# Tuning a nanobody against a Haloechinothrix archease domain

A surface that mixes greasy side chains, charges and exposed backbone poses an awkward problem: a binder has to cover the nonpolar parts without stranding polar groups away from water. This site, on an archease domain-containing protein from Haloechinothrix, offered that mixture across its strands, a helix and nearby loops. All structures and binding effects below are model predictions, and experiments might show something different.

Target sequence: MGSAGTESGYRWLRHTADLRIEAWAPSREKCVAEAVRGLVDSVVEATGDPVSTVEFEVGGETDEDLLVGVLDEVINRMDMSGQVPVTSTVRAGSRGLDVTCGMAELAKTEPVVGVPKPTALHGLQLRKGPNYWSCAVVVEV

Starting nanobody: QVQLVESGGGLVQVGGSLRLSCVVSGSENFYYAMGWYRQAPGKRREMVADIYVLGFINYAGSVKGRFTISRDNAKKTSYLQMNNVKPEDTGVYYCRLKNGRSYWGQGTQVTVSS

Folding the sequences together gives this model.
Amino acid sequence: MGSAGTESGYRWLRHTADLRIEAWAPSREKCVAEAVRGLVDSVVEATGDPVSTVEFEVGGETDEDLLVGVLDEVINRMDMSGQVPVTSTVRAGSRGLDVTCGMAELAKTEPVVGVPKPTALHGLQLRKGPNYWSCAVVVEV
Amino acid sequence: QVQLVESGGGLVQVGGSLRLSCVVSGSENFYYAMGWYRQAPGKRREMVADIYVLGFINYAGSVKGRFTISRDNAKKTSYLQMNNVKPEDTGVYYCRLKNGRSYWGQGTQVTVSS
Repeated sequence: MGSAGTESGYRWLRHTADLRIEAWAPSREKCVAEAVRGLVDSVVEATGDPVSTVEFEVGGETDEDLLVGVLDEVINRMDMSGQVPVTSTVRAGSRGLDVTCGMAELAKTEPVVGVPKPTALHGLQLRKGPNYWSCAVVVEV
Repeated sequence: QVQLVESGGGLVQVGGSLRLSCVVSGSENFYYAMGWYRQAPGKRREMVADIYVLGFINYAGSVKGRFTISRDNAKKTSYLQMNNVKPEDTGVYYCRLKNGRSYWGQGTQVTVSS
């Protein structure tokens, strides 16, 4: 009942009024997937079976470009469709990263307090450590 | 070593009210999504209410408008205010915290009598 696996995970930290997400995994691709999971979990507890599949590519010059590209696209697709990723698979591709998300309907709820939406991402890091990859991002709300 | 202690359960009459509390210890940084889940005998544990770390609150349809989840960060405490209770609200109520992983309390029994 914790994060996704024995060797991958994420955590939330307070960063002034914003949210800091740190994630780790055995590979770059799994680390990006964990960052996606941390972002989505911060907004909603996604439940249910996927009703659609979304695929996209992200390119860029640096690993941090790839990370921000994936996170921005996930945010955009959630905003456009009203669906949330319940699964995310990230693979290395010829142009950077290939991402596949299983999407579920966002459960309709009556918010008690207005839900802040991620509006900007900054402070990105994605780097290889001795045994694990790690990443960080600050999510403005 | 995060520990969760639920309290406030007990017997309540149909249409009555009850407030559950969940006190968190063993953490210096109280930055978690918080929730309440319940389990009736022979049933699966189900979500009752969640407060996500960015402040979004989600309720099960069966309790919406009757139950209110809240938190007091200074006291490291989550609350579930249960109003207008029904027989189907009977069960063991569990506090959950989430940050990367979930932590669960031992549960507190709520019994709604007619």

Numbering is sequential along each chain and follows no antibody scheme. In the starting model, the binder's Y31, A33, V53 and N99 gathered around target W12. Binder Y52 and L54 lay against the target's S42 to E45 stretch, while R96 and K98 faced its acidic side chains. A script chose the mutations, and each variant was compared with the baseline, meaning the best design up to that point.

## G to K at position 100

This CDR3 mutation was predicted to be deleterious. G100 had only grazed target Y10 and R37, and with lysine the complex could not be modelled reliably. A long cation near R37, or the loss of glycine's backbone freedom, may have been responsible. The baseline stayed.

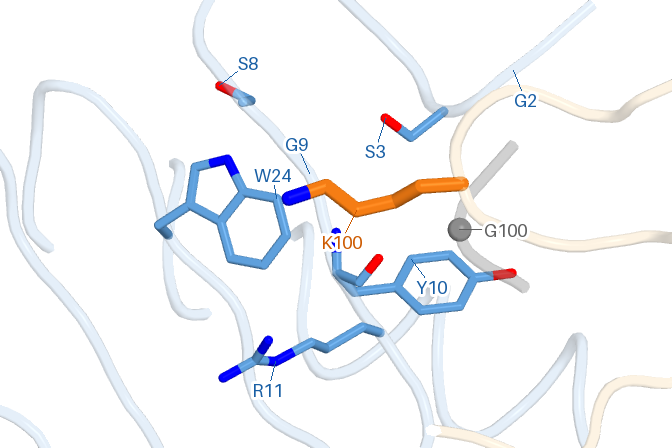
G to K at position 100, laid onto the earlier design's pose near target Y10 and R11, with the old side chain gray, the new one orange and target residues blue. In every panel, a dashed line is a polar contact in that particular model; the text goes by what most predictions agree on, which may be fewer bonds.

## V to A at position 53

Alanine at this CDR2 position was predicted to be neutral. Valine had rested against target W12, L19 and S42, and alanine kept W12 and S42 but fell short of L19. That contact apparently mattered little here. With no clear gain, valine was retained.

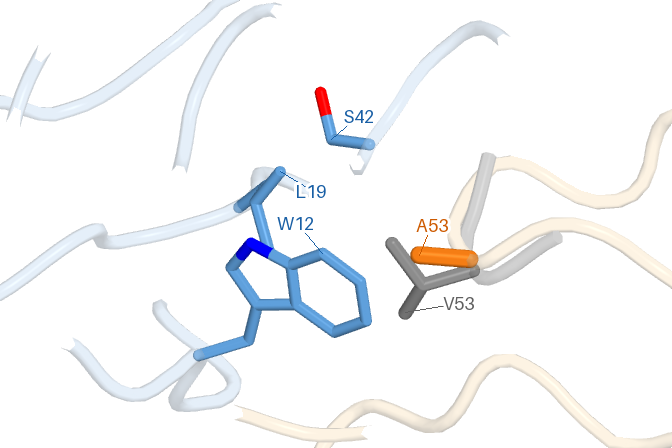
V to A at position 53, with target W12, L19 and S42.

## N to R at position 58 and N to Q at position 99

The pair was expected to give a weaker binder and was dropped. In CDR2, R58 found a hydrogen bond to the backbone of target E45, where asparagine had made no lasting contact. In CDR3, Q99 preserved asparagine's packing on target R11 and W12 and its hydrogen bond to the W12 backbone.

Binder F30 and L54 picked up contacts too, but binder D50 came close to target E45. Repulsion between those carboxylates may have outweighed the gains, though neither mutation can be blamed individually.

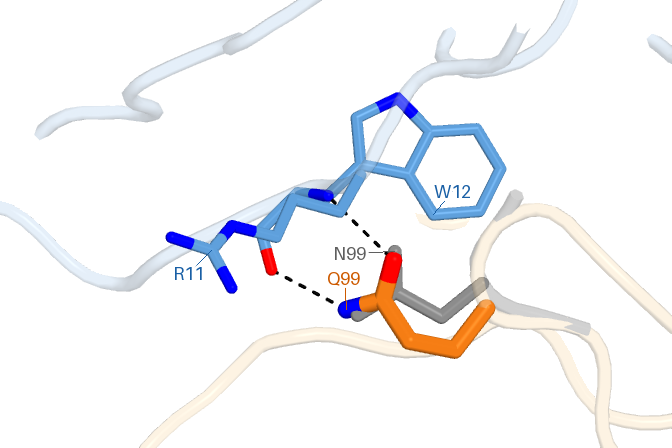
N to Q at position 99, with target R11 and W12.

## K to Y at position 98 and R to T at position 101

These CDR3 mutations were predicted to be strongly deleterious, and were discarded. K98 had formed salt bridges with target D41 and E45, whereas R101 had no consistent partner. No dependable pose emerged for the variant. Losing the lysine's charge pairing was a plausible cause, although two positive charges disappeared at once.

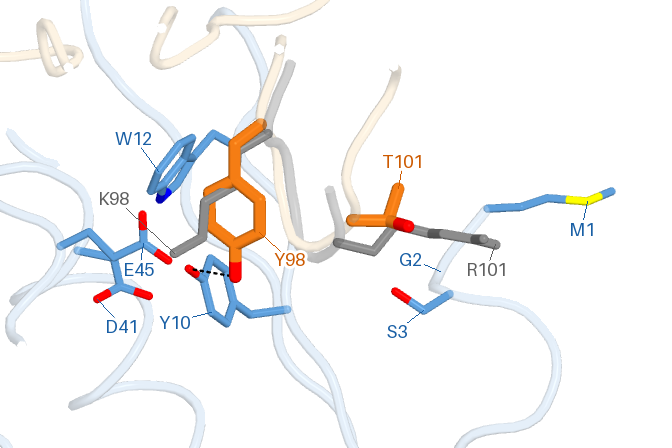
K to Y at position 98 and R to T at position 101, with target residues including W12, D41 and E45.

## G to Y at position 55 and N to Y at position 99

A much weaker binder was expected from the two tyrosines, so the baseline stood. G55 in CDR2 had made no steady contact, while N99 had hydrogen-bonded to the backbone of target W12. The variant's placement was uncertain. A ring might have crowded that hydrogen bond, or replacing glycine might have strained CDR2.

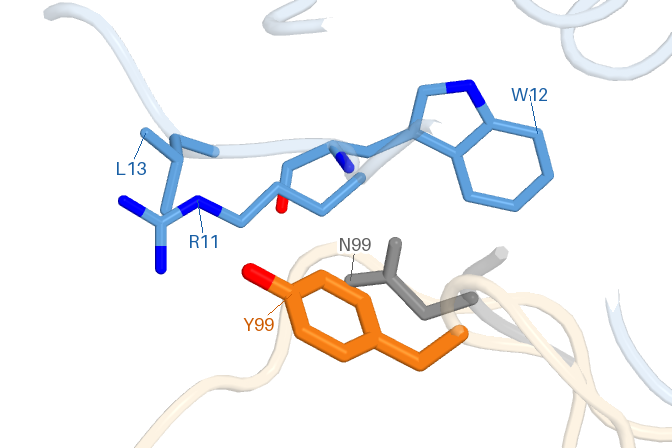
N to Y at position 99, laid onto the earlier design's pose beside target R11, W12 and L13.

## V to S at position 53

Serine was predicted to be highly deleterious and was not kept. Valine's contacts with target W12, L19 and S42 gave way to a complex with no well-defined arrangement. Since the similarly small alanine had been tolerated, polarity was the likelier problem: a hydroxyl beside tryptophan and leucine can lose its water without finding a replacement partner.

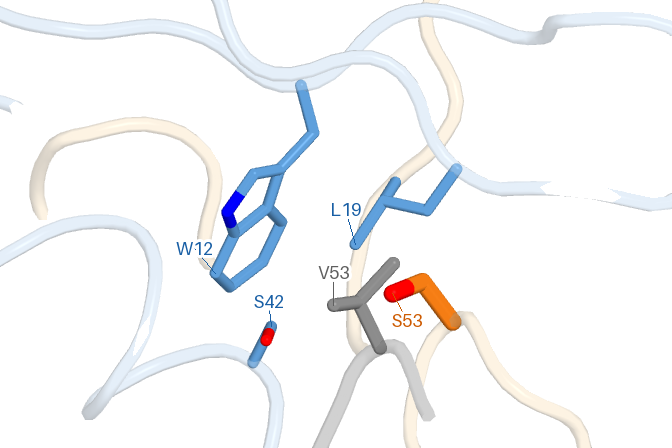
V to S at position 53, with target W12, L19 and S42.

## Y to F at position 31

This CDR1 variant was expected to be a stronger binder and became the baseline. Phenylalanine lay against target W12, L13, R14 and L19, just as tyrosine had, so the contacts alone did not explain the gain. The tyrosine hydroxyl had shown no hydrogen bond to the target, and removing it may have made the ring cheaper to bury.

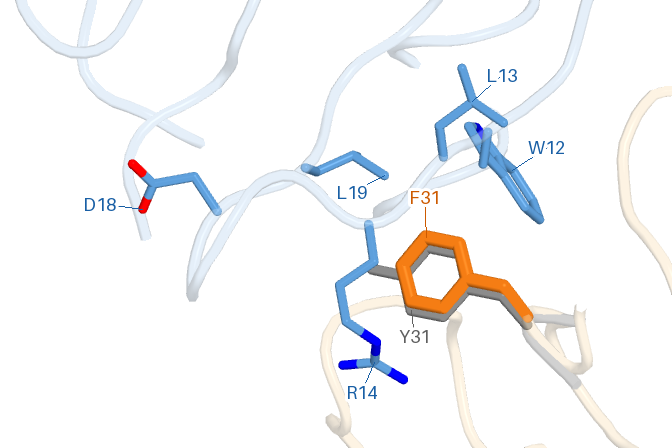
Y to F at position 31, with target W12, L13, R14, D18 and L19.

## V to L at position 53

On the F31 baseline, leucine was predicted to weaken binding, and valine stayed. Both side chains touched target W12, L19 and S42, and neighbouring binder L54 added packing against S42. Nothing in those contacts accounted for the decline, though the longer side chain may have fitted awkwardly in this background.

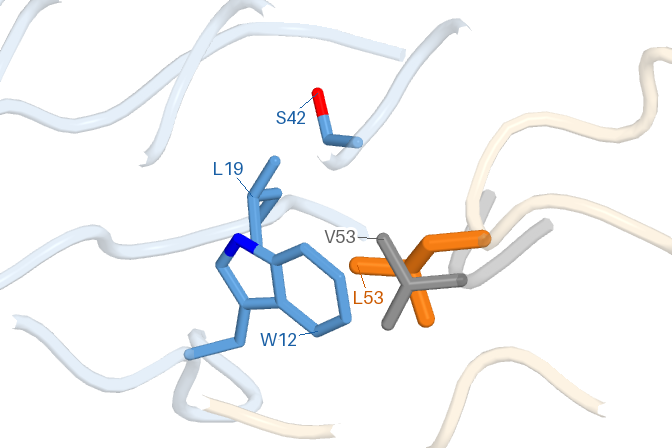
V to L at position 53, with target W12, L19 and S42.

## A to S at position 33

The predicted effect of this CDR1 mutation was beneficial, and it was carried forward. Serine sat against target W12 as alanine had, and the differences appeared elsewhere. Binder L54 gained a backbone-to-backbone hydrogen bond with target S42, and K98 shifted its packing from target D41 to E45 while keeping both salt bridges. The benefit may therefore have come from a subtle reseating of the loops.

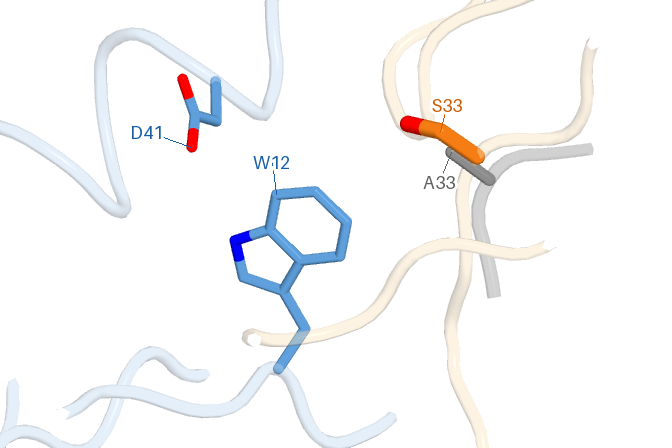
A to S at position 33, with target W12 and D41.

## I to T at position 57 and K to F at position 98

Together these were expected to make a far weaker binder, and neither was kept. T57 in CDR2 merely brushed target T109, where isoleucine had lacked a regular partner. F98 spread across target Y10, W12, D41 and E45, but could not replace the lysine's salt bridges.

CDR1 gained contacts with target R14 and D18. However, binder S33 left target W12, L54 left L19, and Y52 lost its hydrogen bond to the E45 backbone. Extra aromatic packing seemed a poor trade for charge pairing, although T57 may have contributed.

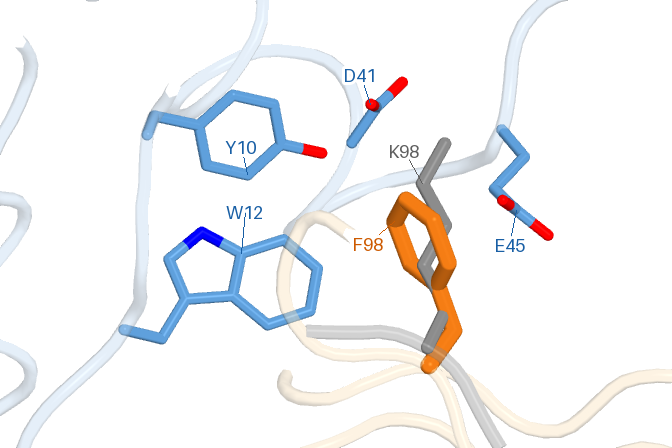
K to F at position 98, with target Y10, W12, D41 and E45.

## N to D at position 29 and F to G at position 56

This combination was predicted to be beneficial and became the new baseline. Neither asparagine nor aspartate at CDR1 position 29 held a steady target contact. In CDR2, F56 had leaned on target P116, while glycine only skimmed V43 and V113.

Binder F30 gained packing with target L13, while F31 lost it with W12 and K98 with E45. These shifts offered no clear explanation. Glycine might have relaxed CDR2, but the two mutations were never tested separately.

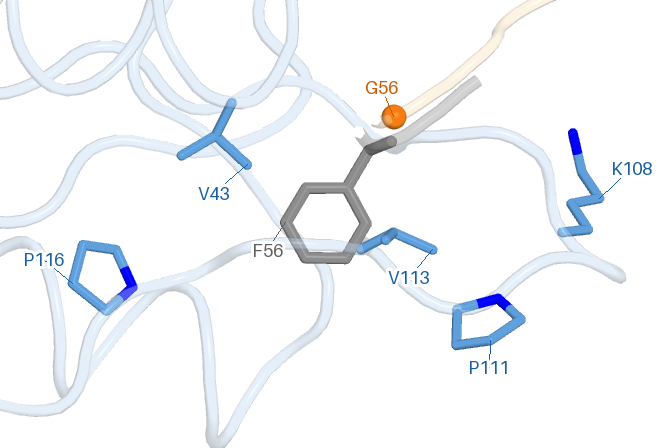
F to G at position 56, with target residues including V43, V113 and P116.

## K to W at position 98

Tryptophan was expected to yield a weaker binder, so lysine remained. The ring lay against target W12 and E45 and removed an unfavorable approach to target R37, but gave up the salt bridges to D41 and E45. Binder D29 gained a salt bridge with target R14 and F31 regained W12, while F30 left L13.

As a lone mutation, this was the clearest evidence that position 98 favored lysine over an aromatic, probably because of the acids facing it.

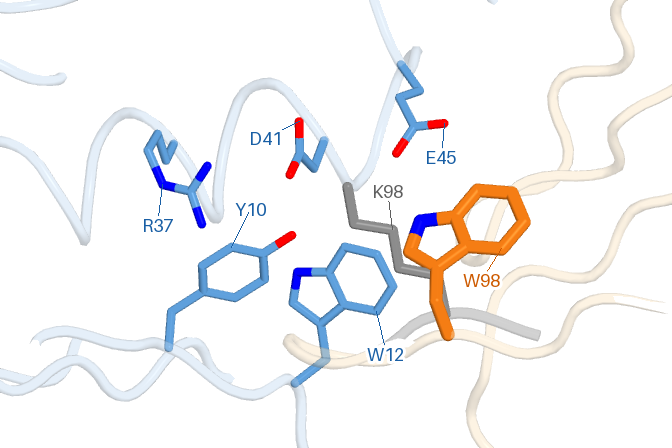
K to W at position 98, with target Y10, W12, R37, D41 and E45.

## F to I at position 30 and Y to D at position 52

The prediction for this pair was strongly deleterious, leaving the baseline unchanged. F30 had touched target L13, and Y52 had covered target V43, V44 and E45. The variant could not be positioned with confidence. Aspartate would remove that cover and put a negative charge near E45, making it the likelier culprit, though it was not isolated.

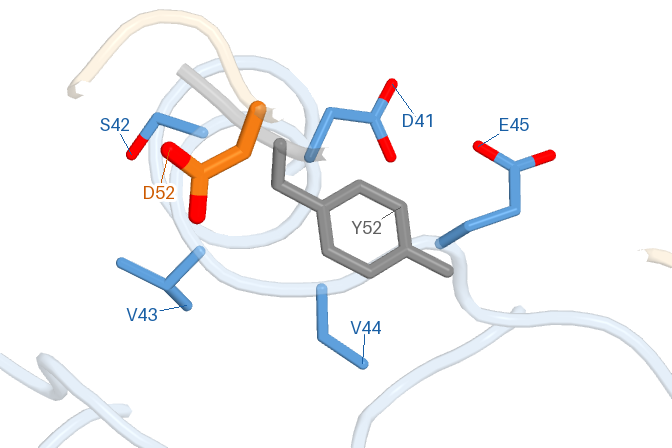
Y to D at position 52, with target D41 through E45.

## Y to T at position 32 and V to L at position 53

This variant was expected to be a stronger binder, and both mutations were adopted. Position 32 in CDR1 only grazed target W12, before and after. Valine had by now been touching just W12 and S42 on the target. Leucine also reached L19 and made a backbone-to-backbone hydrogen bond with S42.

Binder D29 engaged target R14 through a salt bridge and a backbone hydrogen bond, and F31 returned to W12. Binder F30 lost target L13, and N99 lost R11. Because leucine alone had been unfavorable earlier, its fit probably depended on T32, on the mutations adopted in between, or on both.

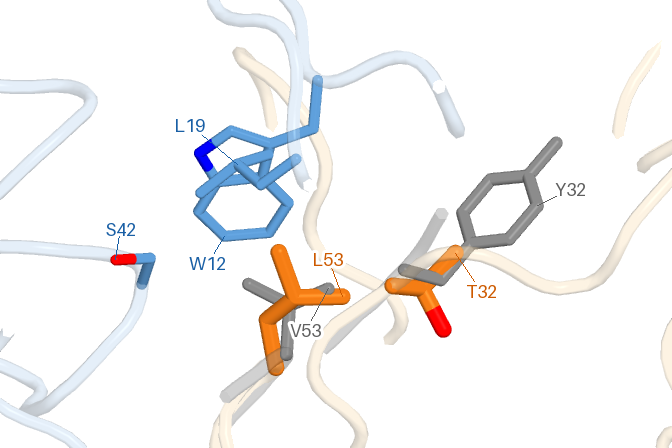
V to L at position 53 and Y to T at position 32, with target W12, L19 and S42.

## L to Q at position 54

Glutamine was predicted to leave binding about the same, and leucine was retained. Q54 kept the backbone hydrogen bond with target S42 and the packing on S42 and V43, but lost V141. This suggested that the backbone mattered more here than a fully nonpolar side chain.

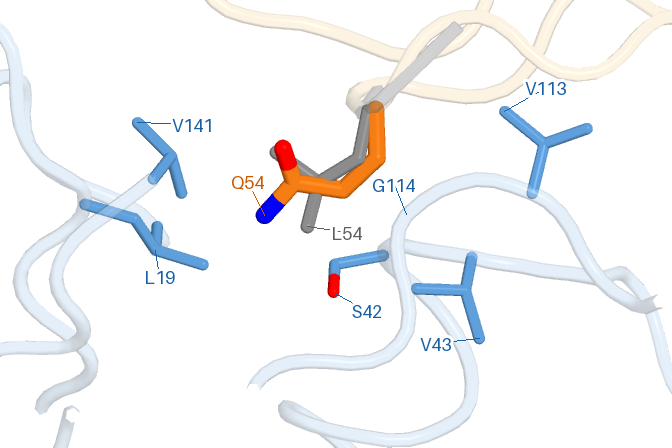
L to Q at position 54, with target residues including S42, V43 and V141.

## L to K at position 53 and N to Q at position 99

These mutations were expected to produce a much weaker binder and were rejected. L53 had nestled among target W12, L19 and S42, and N99 had hydrogen-bonded to the W12 backbone. No trustworthy pose was found afterwards. Q99 had preserved that bond in an earlier variant, so burying lysine's charge was the stronger suspect, though glutamine may have shared the cost.

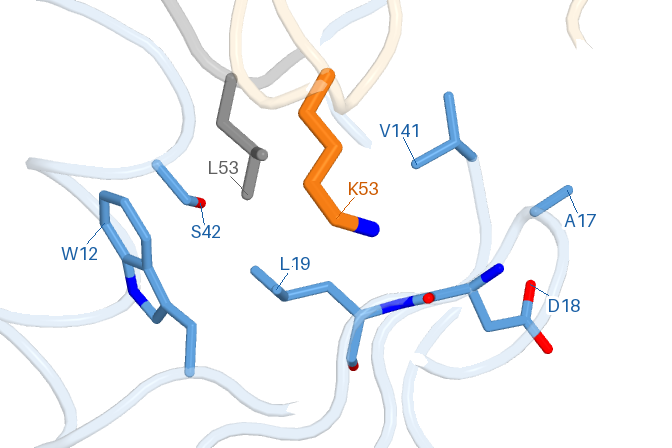
L to K at position 53, with target residues including W12, L19 and S42.

## The resulting design

The best design overall was the variant that introduced T32 and L53, which also carried D29, F31, S33 and G56. It had a confidently modelled interface and was expected to be a far stronger binder than the starting nanobody.

Final sequence: QVQLVESGGGLVQVGGSLRLSCVVSGSEDFFTSMGWYRQAPGKRREMVADIYLLGGINYAGSVKGRFTISRDNAKKTSYLQMNNVKPEDTGVYYCRLKNGRSYWGQGTQVTVSS

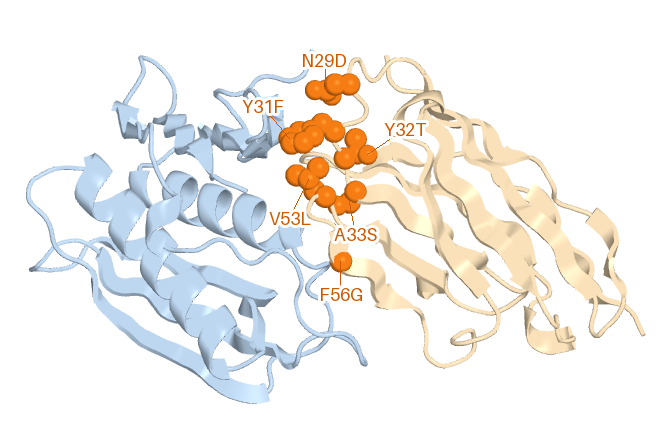
The whole final complex, with the target pale blue, the binder pale orange and side chains that differ from the start as orange spheres.

## What this target wants from a binder

The predictions favored nonpolar cover over target W12 and L19, supplied by phenylalanine at binder position 31 and an aliphatic residue at 53, whose best size depended on the background. Serine at 33 was preferred to alanine beside W12, and Y52 covered target V43 to E45.

Around that core, the favored design paired binder K98 with target D41 and E45, R96 with E45, and D29 with R14, although D29's own contribution was never isolated. Binder N99 hydrogen-bonded to the target's W12 backbone, and the backbones of 53 and 54 bonded to S42, with either leucine or glutamine tolerated at 54.

The models argued against aromatics at 98, serine at 53 and lysine at 100. Paired mutations also cast doubt on lysine at 53, aspartate at 52 and larger residues at 99. Added contacts generally did not pay when they came at the cost of charge pairing with the target's acids.